# Side-chain replacements in a minibinder for a Massilia heavy-metal-associated domain

The target is a heavy-metal-associated domain-containing protein from Massilia: MIAKVDFEVIGEEKMHCGGCETRVRFSLGRMPGVQEVVASAKTQRIAVVITPELVTAEQILATLKIAGFEARILS

The starting design is a 94-residue helical minibinder: NRLIRVFFRIIRLARRIHPKDPSWERMMRQLIEDAQRVKAEEAAKEERQAVDVVEQLIREAREASREAGRELREALRELRREMREFRRELRRRQ

Predicted starting complex, target first:
Amino acid sequence: MIAKVDFEVIGEEKMHCGGCETRVRFSLGRMPGVQEVVASAKTQRIAVVITPELVTAEQILATLKIAGFEARILS
Amino acid sequence: NRLIRVFFRIIRLARRIHPKDPSWERMMRQLIEDAQRVKAEEAAKEERQAVDVVEQLIREAREASREAGRELREALRELRREMREFRRELRRRQ
Repeated sequence: MIAKVDFEVIGEEKMHCGGCETRVRFSLGRMPGVQEVVASAKTQRIAVVITPELVTAEQILATLKIAGFEARILS
Repeated sequence: NRLIRVFFRIIRLARRIHPKDPSWERMMRQLIEDAQRVKAEEAAKEERQAVDVVEQLIREAREASREAGRELREALRELRREMREFRRELRRRQ
């Protein structure tokens, strides 16, 4: 089973460029259960396709926080 | 092995492009480490992540060095070729 979860970066530290987007995609993509990641510095949105049996939105938020980004769940 | 040599060539290019930002080398080293343990059903994801990192390095090389960008595009072609062979070999074993 797969699901899509959307996030918005809300803290002081934002994604500024393609390099930040790539680092986000890489960090989340290494998580078991994460299938696809779309990260946009233009919108500050991150969309993640997951296997919900393996990973939760809260785990994604925690990984983003370790990477330096505070975010909130949109979907 | 040839795939590992391609990864190390990419690391050297990443150091040339971003000598003060170790995050690119760290990402590539993680990919090397995981490729040594990956199973056939996960190998497509490994390839997609490796390609994504190299494609971004190519974009950033345009600002730093046109020659490094050309070398990265050649390395990307080699990476895709070697990943196909690597995935074929994993299927034979598993």

The site centers on a target helix bearing Gly18, Gly19, Thr22, Arg23, Arg25, Phe26, Gly29 and Arg30, and continues into the following loop and strand. The binder meets it with helices 2 and 3.

No binder here has been made or assayed, and all structures and outcomes are computed. Each trial modifies the reference, meaning the best design up to that point, and is compared with it.

## The charged flanks and the glycine pair

In trial 1, the R48K/D52R variant is predicted to engage the target far less strongly than the reference. In the reference, binder Arg48 forms a salt bridge with target Glu36, and binder Asp52 forms one with target Arg25. The variant cannot be placed reliably. Lysine keeps the charge at position 48, so repulsion between the new Arg52 and target Arg25 is the likelier cause.

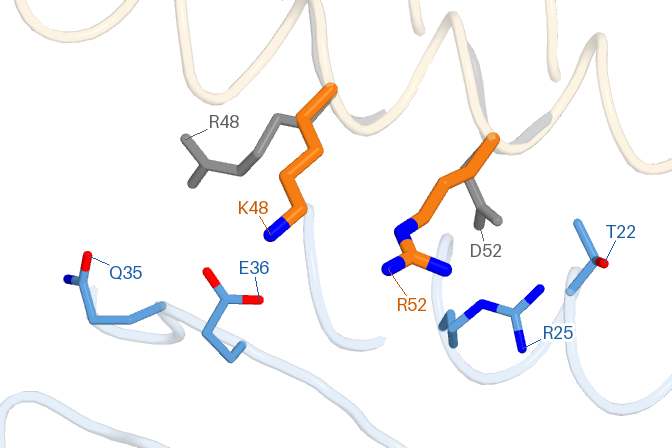
D52R and R48K overlaid on the reference pose near target Thr22, Arg25, Gln35 and Glu36, with old side chains gray, new ones orange and target residues blue. Throughout, dashed lines are the polar contacts of just the one model drawn; the description keeps to bonds found in a majority of the models.

In trial 2, the S23I/L31M/Q56N mutant should bind less avidly than the reference. Binder Gln56 lies across target Gly18, Gly19 and Thr22, where the glycines leave the backbone exposed. The shorter asparagine keeps Thr22 and hydrogen-bonds to the Gly19 backbone but covers less surface, which may account for the loss. Binder Ile23 finds no lasting partner, and Met31 meets target Phe26 as leucine does.

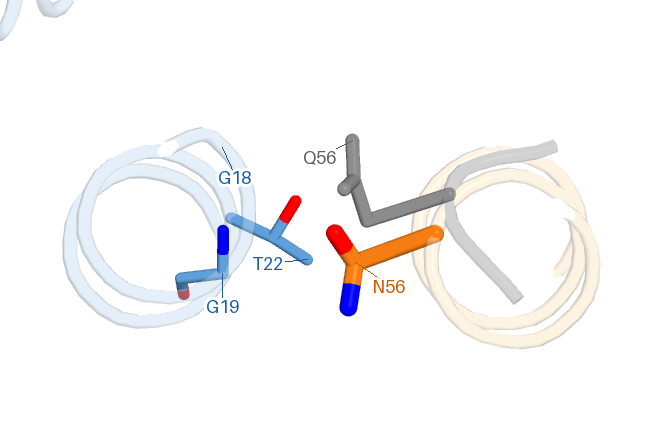
Q56N beside target Gly18, Gly19 and Thr22.

In trial 3, Q30E/E46I/Q56H is a step backward in predicted binding. Binder Glu30 gains a salt bridge to target Arg30, but Ile46 gives one up, and binder Asp34 and Gln49 also lose contacts with that arginine. His56 touches only target Thr22, leaving the glycines. The new ion pair apparently does not offset these losses.

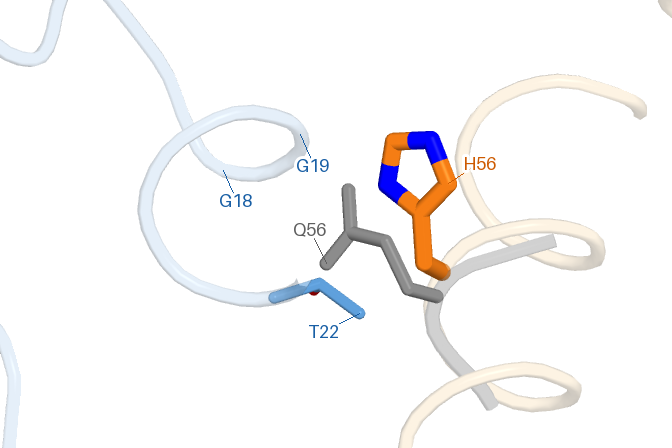
Q56H beside target Gly18, Gly19 and Thr22.

## Helix 2 and target Phe26

In trial 4, the computed affinity of the M27P/R59D/E60A variant comes out far behind the reference, and its pose is uncertain. In the reference, binder Met27 rests against target Arg23 and Phe26, while Glu60 only grazes the glycines. Proline probably removes the methionine's packing and distorts helix 2. Any benefit from reversing the positive charge of binder Arg59, near target Arg25, is hidden.

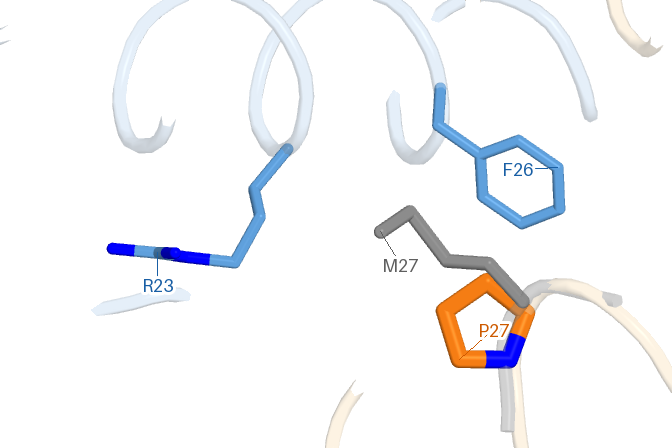
M27P overlaid on the reference pose with target Arg23 and Phe26.

In trial 5, the M27L/Q30L/Q56R binder is predicted to underperform the reference by a wide margin, with no dependable placement. Binder Met27 and Gln30 both border target Phe26, and branched leucines may fit there less well. Arg56 would also bring extra length and positive charge to an arginine-rich face. These effects cannot be separated.

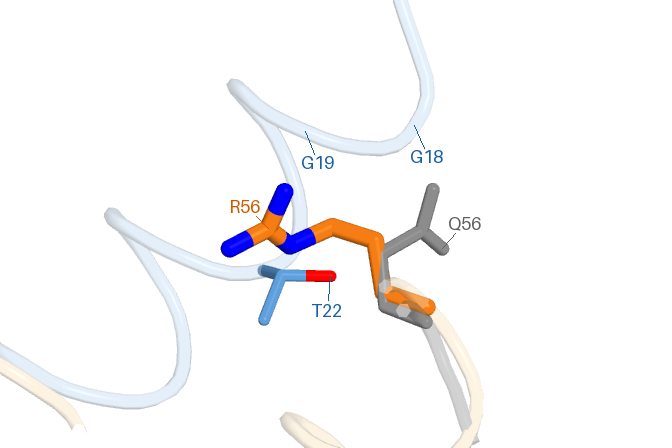
Q56R overlaid on the reference pose with target Gly18, Gly19 and Thr22.

In trial 6, the Q30D/L31M variant's predicted engagement intensifies, and it becomes the reference. Binder Asp30 touches target Arg30 as well as Phe26, placing a short acidic side chain beside a positive one, and Met31 retains Phe26. Binder Gln49 gains a hydrogen bond to the target Gly29 backbone, although Asp34, Glu46 and Gln49 each lose an interaction with target Arg30. L31M also appears in the weaker trial 2 variant, so it does not ensure a gain.

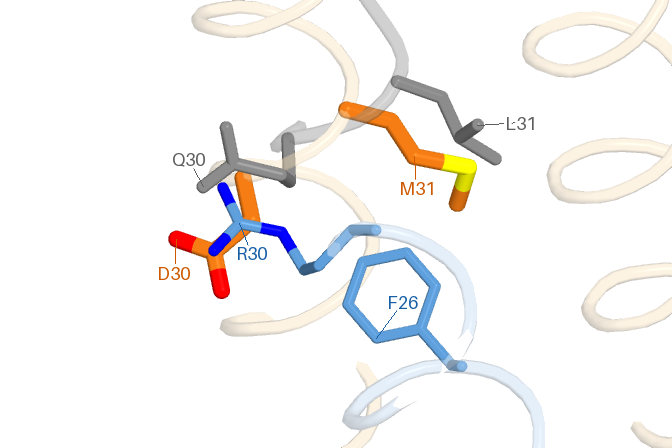
Q30D and L31M with target Phe26 and Arg30.

## The Arg23 and Gly29 sides of the site

In trial 7, the S23W/Q49N variant is modelled as engaging the target far less strongly than the reference. Binder Ser23 only brushes target Arg23, while Gln49 hydrogen-bonds to the target Gly29 backbone. The replacements add bulk at one position and shorten the reach at the other, but no trustworthy complex emerges to show whether either is responsible.

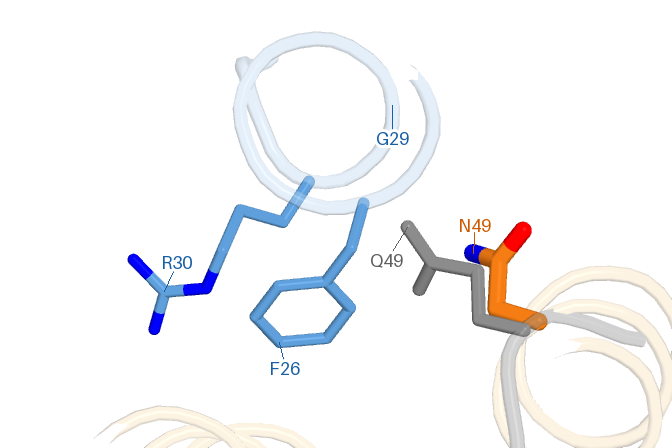
Q49N overlaid on the reference pose with target Phe26, Gly29 and Arg30.

In trial 8, the F8R/S23W/E46M mutant should bind more avidly than the reference, and all three replacements are carried forward. Binder Trp23 lies against target Arg23 and Ala67, and Val53 registers contact with target Phe26. An indole suits both an arginine side chain and a small nonpolar neighbor, making the tryptophan a plausible contributor. Binder positions 8 and 46 have no persistent target contact before or after, though indirect effects remain possible.

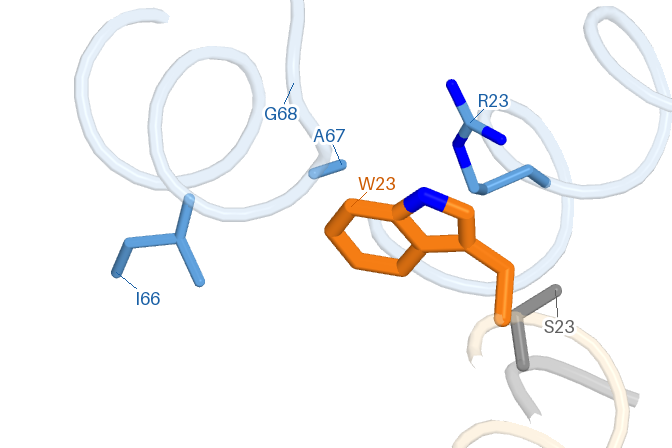
S23W with target Arg23, Ile66, Ala67 and Gly68.

In trial 9, M31W/E33D is a large step backward in predicted binding. Binder Trp31 touches target Phe26 just as methionine does, and position 33 stays off the target in both designs. The contacts do not explain the loss. The bulky ring may crowd the binder's helices, or aspartate may weaken helix 2.

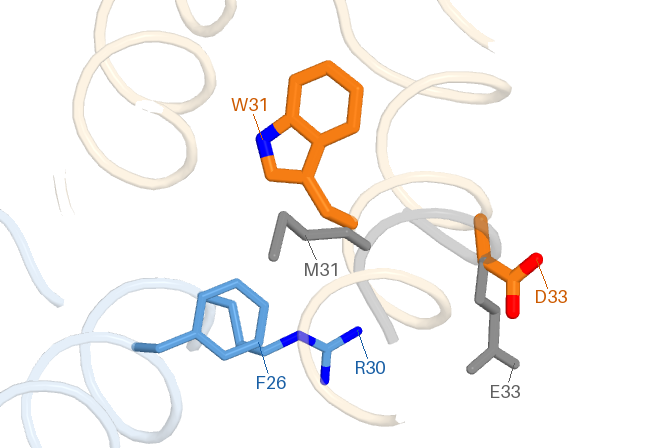
M31W and E33D near target Phe26 and Arg30.

In trial 10, the computed affinity of the A35V/E41S/Q49N variant comes out ahead, making it the reference. Binder positions 35 and 41 make no regular target contact. Asn49 keeps the hydrogen bond to the target Gly29 backbone and sits against Phe26 and Gly29, where glutamine leans on Arg30.

Elsewhere, binder Asp30 gains a salt bridge to target Arg30, Trp23 reaches target Gly68, and Lys45 adds a hydrogen bond to the target Met31 backbone, while binder Trp24 leaves target Gly19. A shorter amide may allow closer seating. However, the reference now contains both replacements from trial 7, so their value appears to depend on the surrounding sequence.

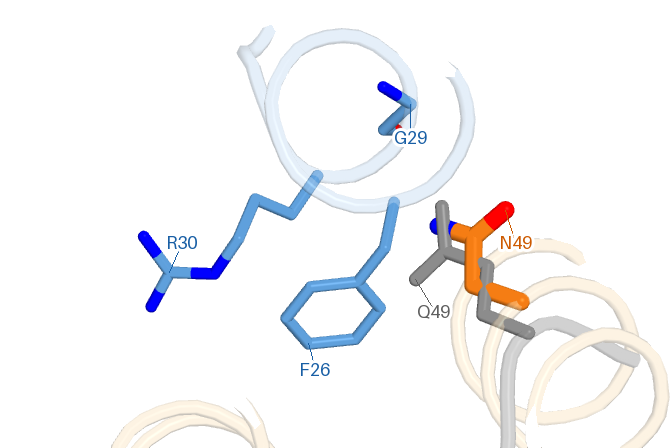
Q49N with target Phe26, Gly29 and Arg30.

## The target loop and the adjoining helix face

In trial 11, the M27Y/D34E/K45H binder is expected to underperform the reference greatly, and its position on the target is unresolved. In the reference, binder Lys45 hydrogen-bonds to the backbone of target Gly29, Met31 and Val34, an arrangement that a shorter, mostly neutral histidine is unlikely to reproduce. Tyr27 adds bulk where methionine meets target Phe26, and Glu34 lengthens a salt-bridge partner of target Arg30. Any of these could contribute.

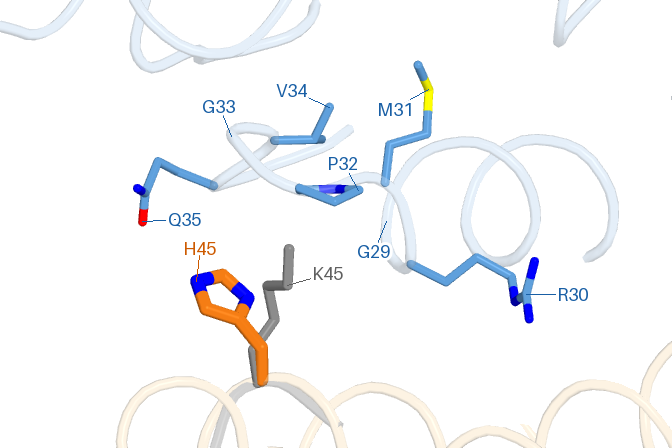
K45H overlaid on the reference pose with target Gly29 through Gln35.

In trial 12, the D30F/Q56T/E60S variant's engagement likely fades relative to the reference. Binder Phe30 still touches target Phe26 and Arg30 but cannot form the salt bridge. Thr56 keeps glutamine's hydrogen bond to target Thr22 while losing Gly18 and Gly19, and Ser60 gives up a marginal contact. Binder Trp24 regains target Gly19 as Trp23 loses Gly68. The missing charge and shorter reach are both plausible causes.

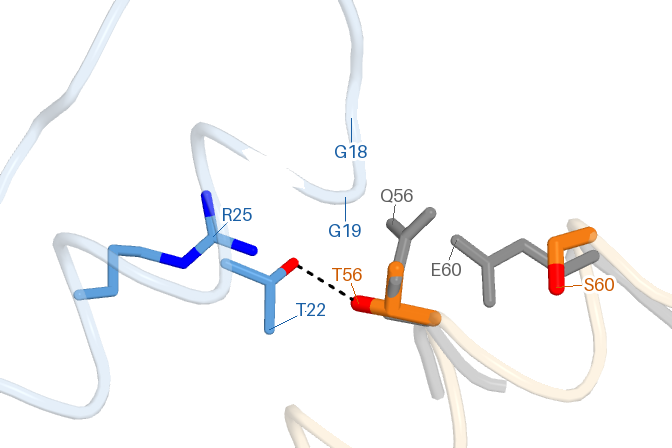
Q56T and E60S with target Gly18, Gly19, Thr22 and Arg25.

In trial 13, the R26M/M31I variant is predicted to engage the target about as strongly as the reference, which is retained. Binder Ile31 preserves contact with target Phe26, and Met26 drops the arginine's faint contact with target Ile66. Binder Trp24 gains target Gly19 and Thr22, perhaps balancing the loss of the Asp30 salt bridge and of Trp23's contact with target Gly68.

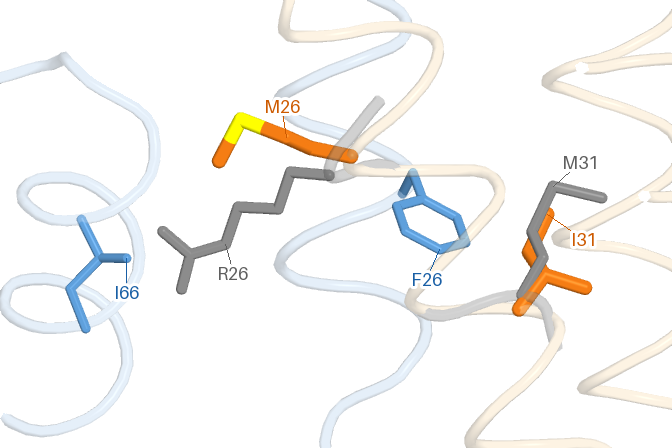
M31I and R26M with target Phe26 and Ile66.

In trial 14, the K45Q/N49D mutant should bind far less avidly than the reference, and it yields no reliable pose. Binder Lys45 and Asn49 both hydrogen-bond to the target backbone around Gly29. Glutamine lacks lysine's positive charge, and aspartate cannot donate a side-chain hydrogen bond, so the pair probably suits the backbone carbonyls poorly.

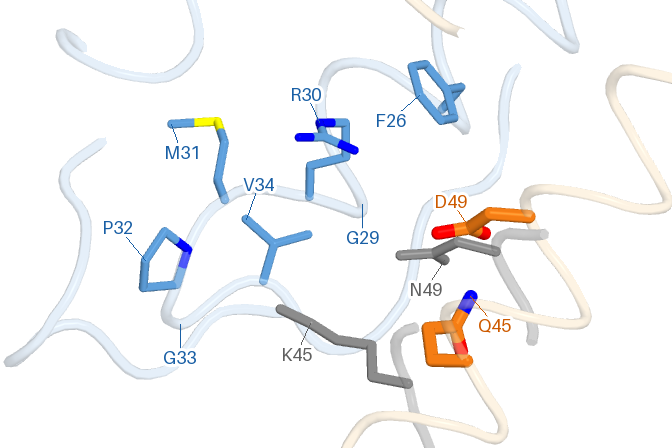
K45Q and N49D with target Phe26 and Gly29 through Val34.

In trial 15, M27E/D34E/Q56M is a major step backward in modelled binding, with no credible placement. Glu27 puts a charge where binder methionine covers target Phe26 and Arg23. Glu34 may misalign the salt bridge to target Arg30, and Met56 cannot reproduce glutamine's hydrogen bond to target Thr22. Their separate costs are unknown.

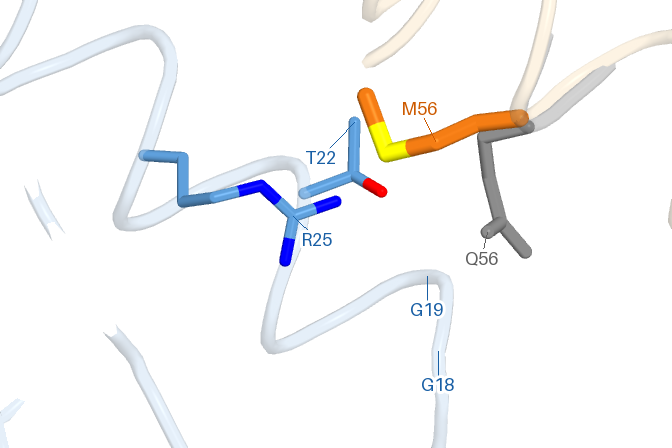
Q56M overlaid on the reference pose with target Gly18, Gly19, Thr22 and Arg25.

In trial 16, the predicted affinity of the W23F/N49M/V53M variant comes out far behind the reference. Binder Phe23 keeps target Arg23 but loses tryptophan's reach to Ile66, Ala67 and Gly68. Met49 adds contact with target Arg30 but forfeits the Gly29 hydrogen bond, while Met53 still meets target Phe26. Binder Met27 also loses target Arg23, and Lys45 loses target Met31. New contacts from binder Asp21 to target Arg23 and from Trp24 to target Thr22 appear insufficient to compensate.

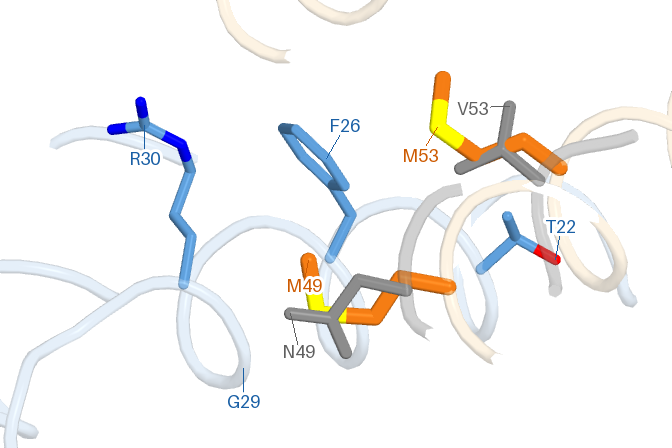
N49M and V53M with target Thr22, Phe26, Gly29 and Arg30.

In trial 17, the D30G/K45H binder is predicted to underperform the reference markedly, and its pose is uncertain. Glycine removes the side chain with which binder Asp30 meets target Phe26 and Arg30, and it may loosen helix 2. As in trial 11, histidine probably cannot match the hydrogen bonds of binder Lys45 to the target loop.

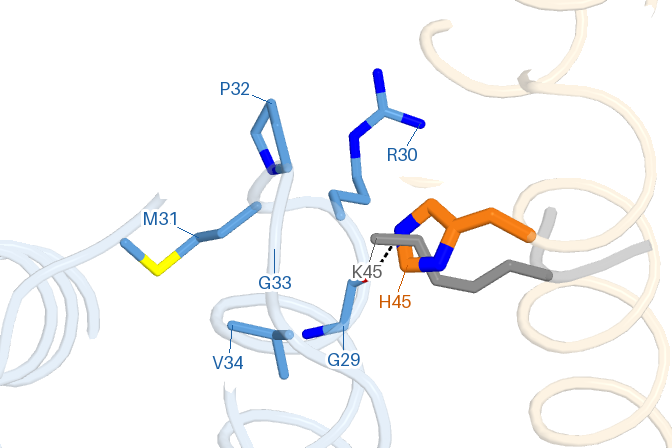
K45H with target Gly29 through Val34.

## The whole interface

The best design is the trial 10 variant, carrying F8R, S23W, Q30D, L31M, A35V, E41S, E46M and Q49N. Its interface is modelled with confidence, and its predicted binding is far better than that of the starting design.

Its sequence is: NRLIRVFRRIIRLARRIHPKDPWWERMMRDMIEDVQRVKASEAAKMERNAVDVVEQLIREAREASREAGRELREALRELRREMREFRRELRRRQ

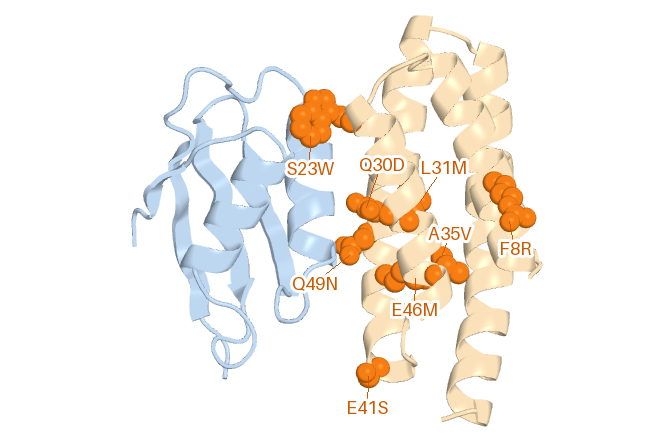
The final complex, with the target pale blue, the binder pale orange and side chains that differ from the start shown as orange spheres.

Because every trial combines replacements, preferences at single positions are inferences. The predictions favor surrounding target Phe26 with medium-sized nonpolar side chains: binder Met27, Val53, and methionine or isoleucine at 31. Binder Trp23 extends this cover from target Arg23 to Ile66, Ala67 and Gly68. They also favor acidic partners for the target's arginines, with binder Asp30 and Asp34 at Arg30, and Asp52 at Arg25.

Exposed target backbone appears to need polar side chains of suitable reach: binder Lys45 at the loop, an amide such as Asn49 at Gly29, and Gln56 across Gly18, Gly19 and Thr22. Every variant that replaces binder Met27, Lys45 or Gln56 has weaker predicted binding. The predictions also disfavor designs with arginine at binder position 52, tryptophan at 31, glycine or phenylalanine at 30, or no side-chain hydrogen-bond donor at 49.